Client: What is the target, and where is the site?

Consultant: It is a RelE/ParE family toxin from a type II toxin-antitoxin system of a Flavobacteriales bacterium. The site spans two helices and a strand, mixing hydrophobic and charged side chains. All structures and outcomes here are model predictions, untested by experiment.

Client: The target sequence is MNVIWSAWALAQLEQLHDWHCAEASQEVADRIVVEIFAVTRQLEELPYSGQFEPWLEHQGLGHRRVVVGNYKVVYRVLEEEVRIVDVFDSRQDPDKMTV

The starting minibinder is MSAADAIEAVISQFPPDLRKEVYEALEKNGGDPEAWARLEENIAAKHGDEQGPEGQLIAFQLRLLKNLLEREEEKKRERERERERQ

The two are predicted to dock like this:
Amino acid sequence: MNVIWSAWALAQLEQLHDWHCAEASQEVADRIVVEIFAVTRQLEELPYSGQFEPWLEHQGLGHRRVVVGNYKVVYRVLEEEVRIVDVFDSRQDPDKMTV
Amino acid sequence: MSAADAIEAVISQFPPDLRKEVYEALEKNGGDPEAWARLEENIAAKHGDEQGPEGQLIAFQLRLLKNLLEREEEKKRERERERERQ
């Protein structure tokens, strides 16, 4: 099952990469993104492995999440794809999760 | 995560036919940064005007691969310099 990134999720991924470049180093920023890609690659074979995301349960769209460090990778399992809809910093207000 | 695992994780996010092209370049050139710069130019020429998240992801993945390969080449050069000093 193919993993597809929404425009919003990709923008969040680029923003977190930029933030870690500025606050730590490019090597640290690259490593965090690689870990996120490794986890999303596993969803190709195990799309239902993430738990349902409680903060989005009210929408009824089947949002799931996997955790990578301080980040939630929020996704949905659609008919032919896994769609990554957000990469959210868990240290921020959960109401800012926009999916 | 090993360097090989990291590179594989990034490559797995490419579309299938681009993924094949990247793997073939690795087999022929090993990870030579100059060979990667040429591959990056060729991919950008083919996909550089794609709109939406697909084109943005490809560009981001290419930058990430370049960084990973350059870092491994730097480590290789440092090990070679250390042996030469002995």
């Amino acid at each position: 099952m193919n993993v597809i990134w929404s425009a919003w999720a990709l923008a969040q991924l680029e923003q977190l990469h930029d933030w870690h470049c500025a606050e730590a180093s490019q090597e640290v920023a690259d490593r965090i993104v690689v870990e996120i890609f490794a986890v999303t690659r596993q969803l190709e074979e195990l799309p239902y492995s993430g738990q349902f995301e409680p903060w989005l349960e009210h929408q009824g769209l089947g949002h799931r999440r996997v955790v990578v460090g301080n980040y939630k990778v929020v996704y949905r399992v659609l008919e032919e794809e896994v769609r990554i809809v957000d990469v959210f910093d868990s240290r921020q207000d959960p109401d800012k999760m926009t999916v | 995560m090993s360097a090989a695992d990291a590179i594989e994780a990034v490559i797995s996010q490419f579309p299938p036919d681009l993924r094949k092209e990247v793997y073939e370049a690795l087999e022929k050139n090993g990870g030579d940064p100059e060979a990667w710069a040429r591959l990056e130019e060729n991919i950008a020429a083919k996909h550089g005007d794609e709109q939406g998240p697909e084109g943005q992801l490809i560009a981001f993945q290419l930058r990430l691969l370049k960084n990973l390969l350059e870092r491994e080449e730097e480590k290789k050069r440092e090990r070679e310099r250390e042996r030469e000093r002995q």

Each step makes substitutions in the binder's best sequence so far, the parent sequence. What does E72->L do?

Consultant: The modelled interface is about as good as before. Neither side chain keeps contact with the target, and the parent sequence stays.

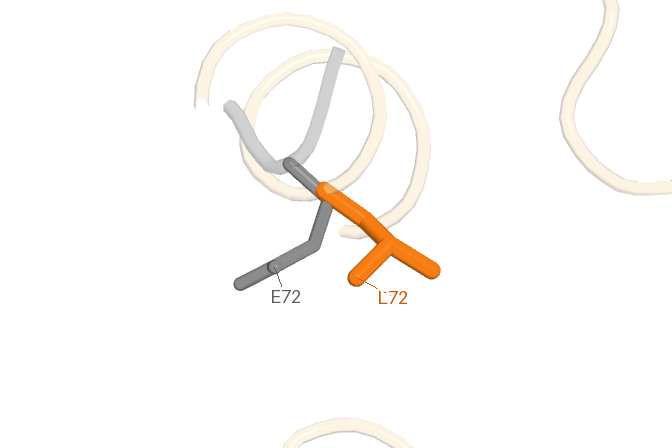
E72->L, with no target residue near enough to draw; close-ups show old side chains gray, new ones orange and target residues blue. Here and below, any dashes link polar atoms that lie close in one sampled model; some don't hold up in repeat predictions, and the text doesn't count them.

Client: And L64->F?

Consultant: Predicted binding is weaker. Leucine lies against target D30, V33, V34 and F37. The ring reaches target H17 but loses F37, as does binder L57, suggesting that its bulk disturbs neighboring packing.

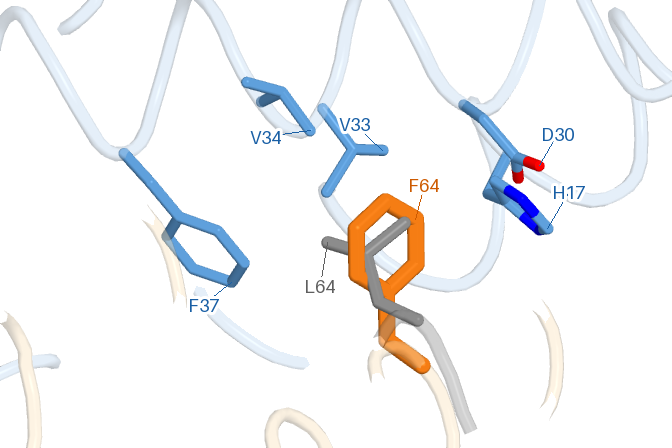
L64->F with target H17, D30, V33, V34 and F37.

Client: What about P53->W/F60->P?

Consultant: The calculation strongly disfavors it and cannot place the binder reliably. P53 touches target S6 and A7, while F60 covers target L13, E14, H17, V33 and F37. Proline removes that ring and may distort helix 4, though tryptophan could also contribute.

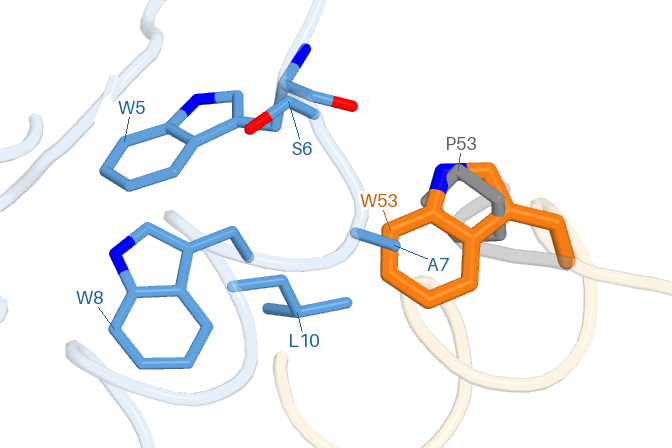
P53->W laid onto the earlier pose, near target W5, S6, A7 and L10.

Client: How does E8->A/L64->Y fare?

Consultant: The predicted effect is strongly negative, leaving the pose uncertain. Alanine cannot form E8's salt bridge to target R41, and tyrosine puts another large ring at 64. Either could matter.

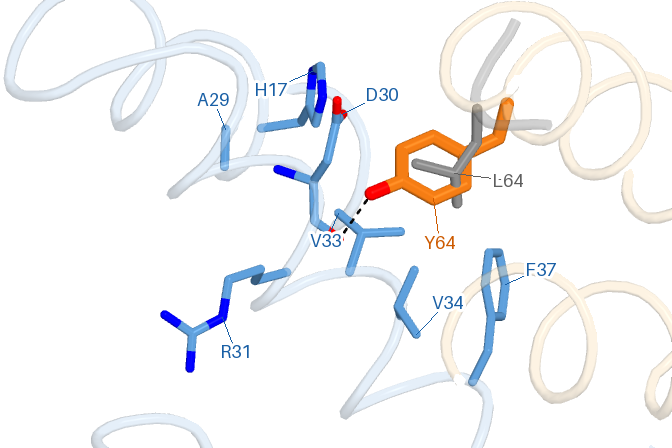
L64->Y with target D30, V33, V34 and F37.

Client: And A6->M/G31->T?

Consultant: The modelled interface improves, making this the parent sequence. Alanine touches only target V34, whereas the longer methionine also reaches target R31. Binder position 31 stays clear of the target. The added packing plausibly helps, though the substitutions are not separated. The gain comes despite losing E8's salt bridge and the packing of binder M1 and A9.

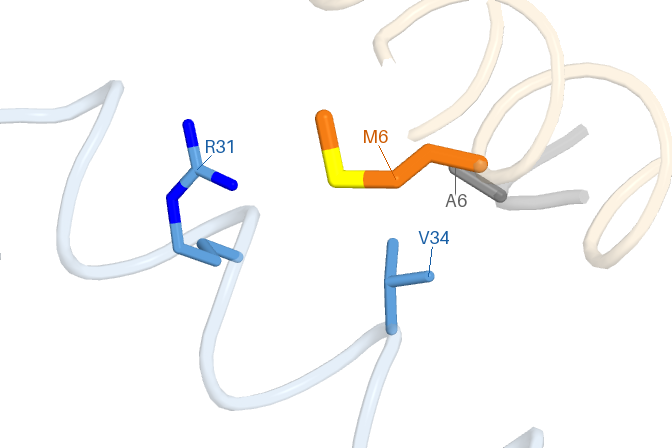
A6->M with target R31 and V34.

Client: What happens with M1->Q/F60->H?

Consultant: Predicted binding is much weaker, with no dependable pose. M1's hydrogen bond to target R31 involves backbone, which glutamine could presumably preserve. Histidine, smaller and more polar than phenylalanine, is the likelier culprit on the patch around target L13, V33 and F37.

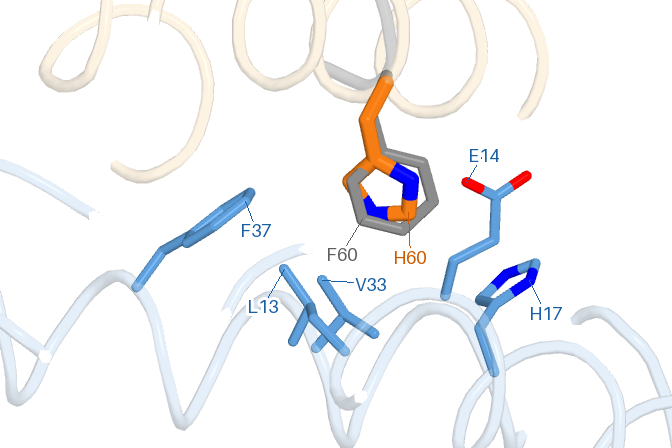
F60->H with target L13, E14, H17, V33 and F37.

Client: And F60->H/L64->D?

Consultant: The modelled interface deteriorates sharply, and the binder's placement is unclear. Two hydrophobic side chains that share target F37 become polar, and aspartate would probably repel target D30, which L64 rests against.

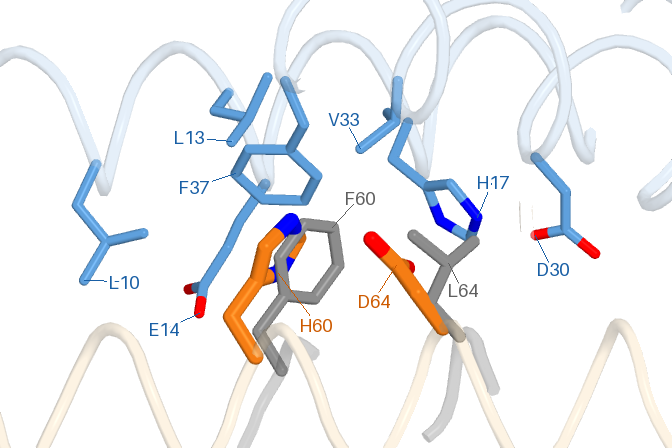
F60->H/L64->D laid onto the earlier pose, near target L13, H17, D30, V33 and F37.

Client: What about L57->I/R63->H?

Consultant: The calculation disfavors the pair. Isoleucine keeps leucine's contacts with target W5, L10 and F37, and neither residue at 63 engages the target steadily, so the contacts leave this unexplained.

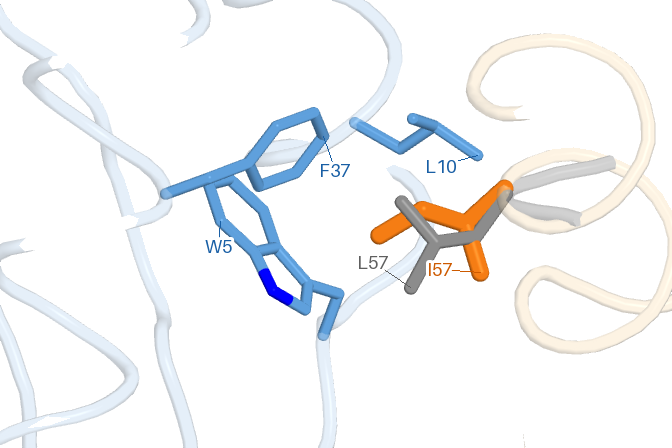
L57->I with target W5, L10 and F37.

Client: How about M6->F/Q56->I?

Consultant: The predicted effect is negative. Phenylalanine meets target R31 and V34 as methionine does, and isoleucine settles on target L10, which glutamine only grazes. However, binder F60 loses target F37 and L64 loses target V34, so new packing may come at the expense of existing contacts.

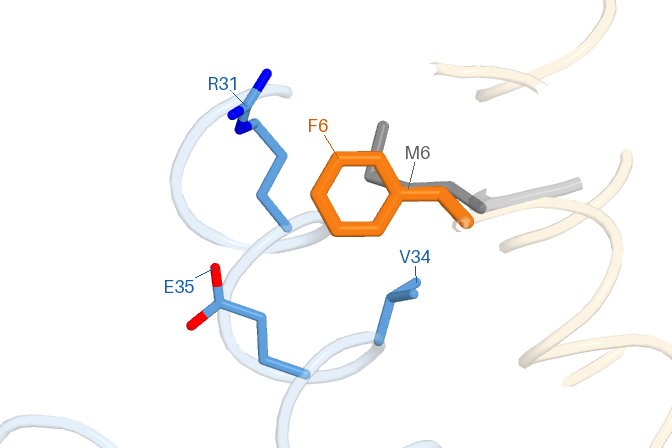
M6->F with target R31, V34 and E35.

Client: And P53->V/L64->V?

Consultant: Predicted binding is stronger, and both carry into the new parent sequence. P53 by now touches only target A7, while valine meets W5, S6, A7 and L10. At 64, valine keeps target D30 but gives up V34 and F37. Wider coverage at 53 may outweigh that loss, or a smaller residue at 64 may let the helix sit better.

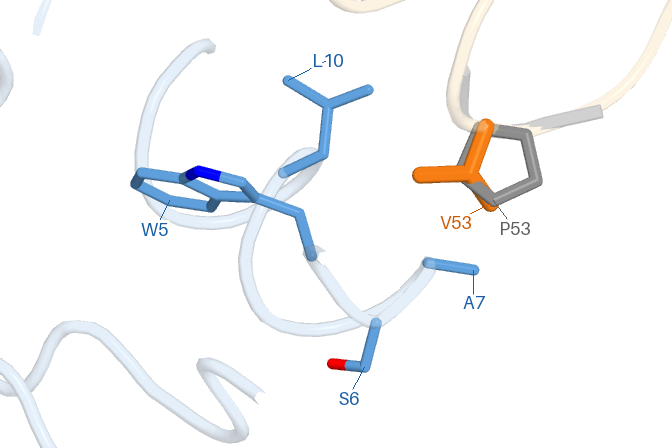
P53->V with target W5, S6, A7 and L10.

Client: What does F60->L/R71->V do?

Consultant: The modelled interface deteriorates. Of phenylalanine's partners, leucine retains only target L13. Valine loses arginine's salt bridge to target D30, hydrogen bond to Q26 and packing against E27. Both side chains seem too short for these roles.

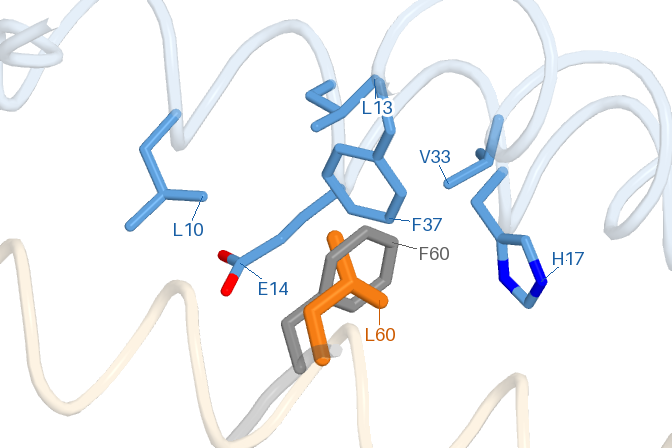
F60->L with target L13, E14, H17, V33 and F37.

Client: And R19->L/F60->E?

Consultant: It is disfavored by the calculation. Leucine removes a positive charge near target R41, but glutamate replaces the ring's packing with a negative charge beside target E14. Binder R63 gains bonds to target H17 and D18, evidently without compensating.

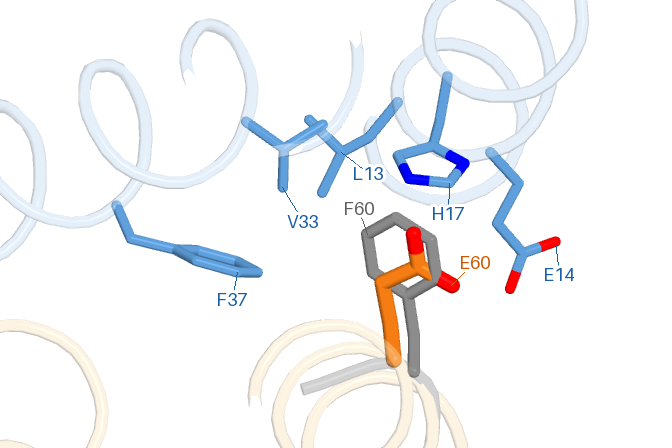
F60->E with target L13, E14, H17, V33 and F37.

Client: What about S12->G/R71->Y?

Consultant: Predicted binding weakens. Glycine hardly reaches target R41, with which S12 shares a backbone hydrogen bond. Tyrosine hydrogen bonds to target D30 and the backbone of Q26 and E27, but cannot form arginine's salt bridge. The lost charge or glycine's poor helix propensity could be responsible.

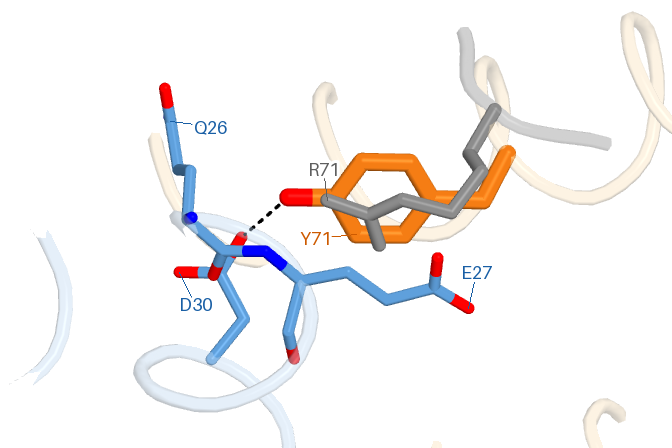
R71->Y with target Q26, E27 and D30.

Client: And F60->R?

Consultant: The predicted effect is severely negative. Arginine gains a salt bridge to target E14 and a hydrogen bond to H17, but abandons L13, V33 and F37. As a lone substitution, it suggests that hydrophobic coverage here matters more than complementary charge.

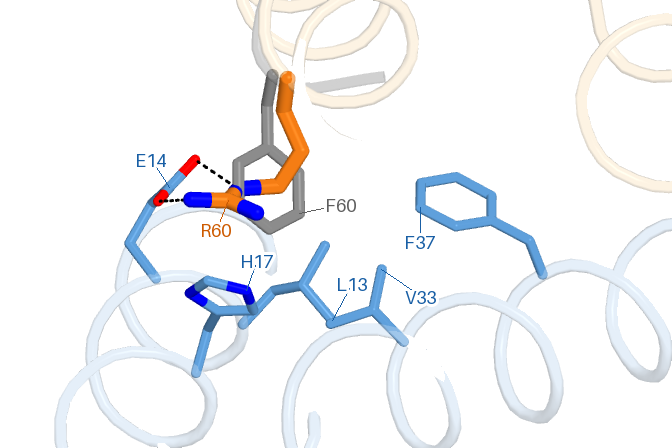
F60->R with target L13, E14, H17, V33 and F37.

Client: How does M1->F/L68->F come out?

Consultant: Predicted binding is far weaker. Position 1 loses its backbone hydrogen bond to target R31. L68 skims target D30 and V34, and its replacement only skims D30. Binder N67 and R71 lose hydrogen bonds to target D30 and Q26 respectively, so the ring at 68 may unsettle this end of the helix.

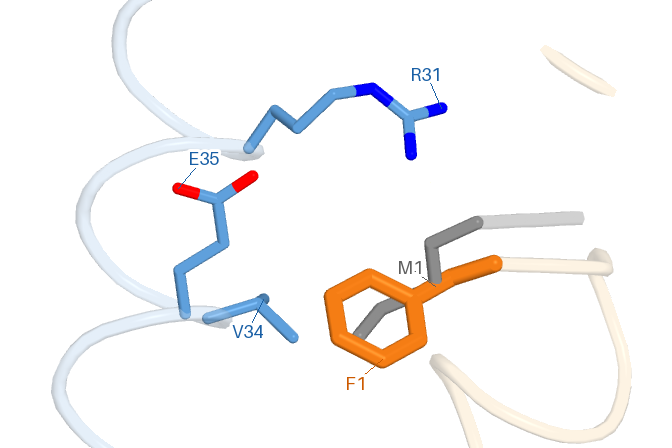
M1->F with target R31, V34 and E35.

Client: And A9->V?

Consultant: The calculation favors it, and it joins the parent sequence. Alanine scarcely reaches target V34, while valine nestles against V34, F37 and A38. Its additional methyl groups seem to fill a hydrophobic gap.

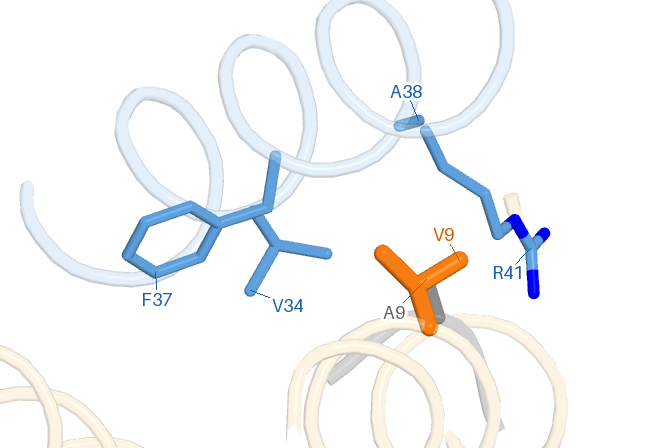
A9->V with target V34, F37, A38 and R41.

Client: What about M6->F/F60->L?

Consultant: The modelled interface deteriorates. Phenylalanine at 6 adds no partners beyond target R31 and V34, and leucine at 60 again holds only target L13. The lost coverage is the likelier cause.

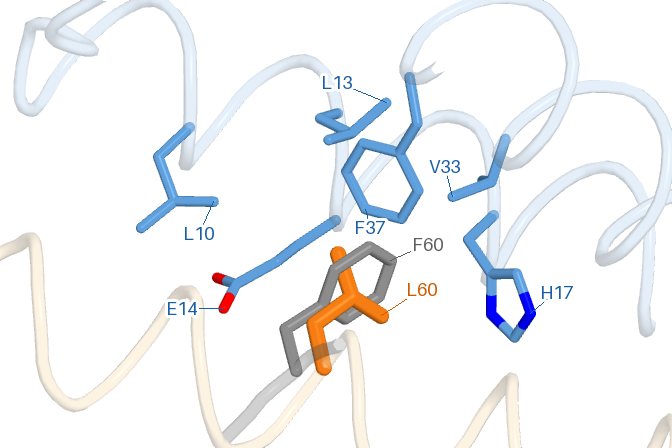
F60->L with target L13, E14, H17, V33 and F37.

Client: Which design is best overall?

Consultant: The one carrying A6->M/A9->V/G31->T/P53->V/L64->V. The calculation favors it far above the start and is confident of its interface. Its sequence is MSAADMIEVVISQFPPDLRKEVYEALEKNGTDPEAWARLEENIAAKHGDEQGVEGQLIAFQLRVLKNLLEREEEKKRERERERERQ

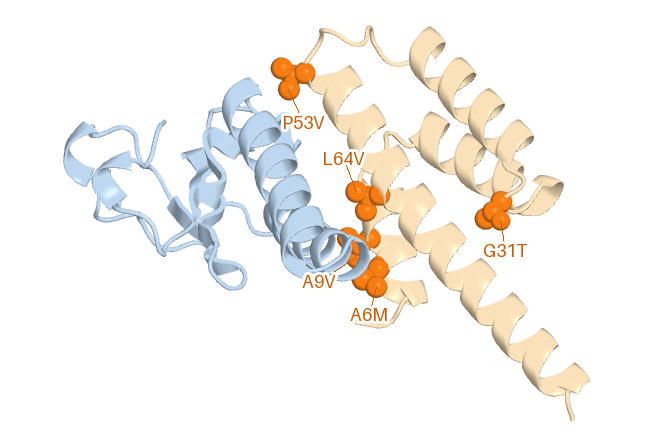
The final complex, with target pale blue, binder pale orange and side chains differing from the start as orange spheres.

Client: What does this target want from a binder?

Consultant: The predictions favor hydrophobic coverage around target F37. Binder F60 spans the patch from target L13 to F37, and every variant replacing it fares worse. L57 covers target W5, L10 and F37, with V53 alongside on W5 and A7. On helix 1, V9 fits against target V34, F37 and A38, and flexible M6 reaches R31 and V34. Of the substitutions kept, only V9 has a predicted benefit shown in isolation.

Around this core, the favored design uses polar side chains: binder S12 bonds to target R41, Q13 to the backbone of target F37, N67 to target D30, and R71 to target Q26 and D30.

The predictions favor keeping 64 small and aliphatic, and argue against a ring there or a charged, polar or smaller residue at 60. With less certainty, since these come in pairs, they also discourage phenylalanine at 6 or 68, glycine at 12 and removing the positive charge at 71.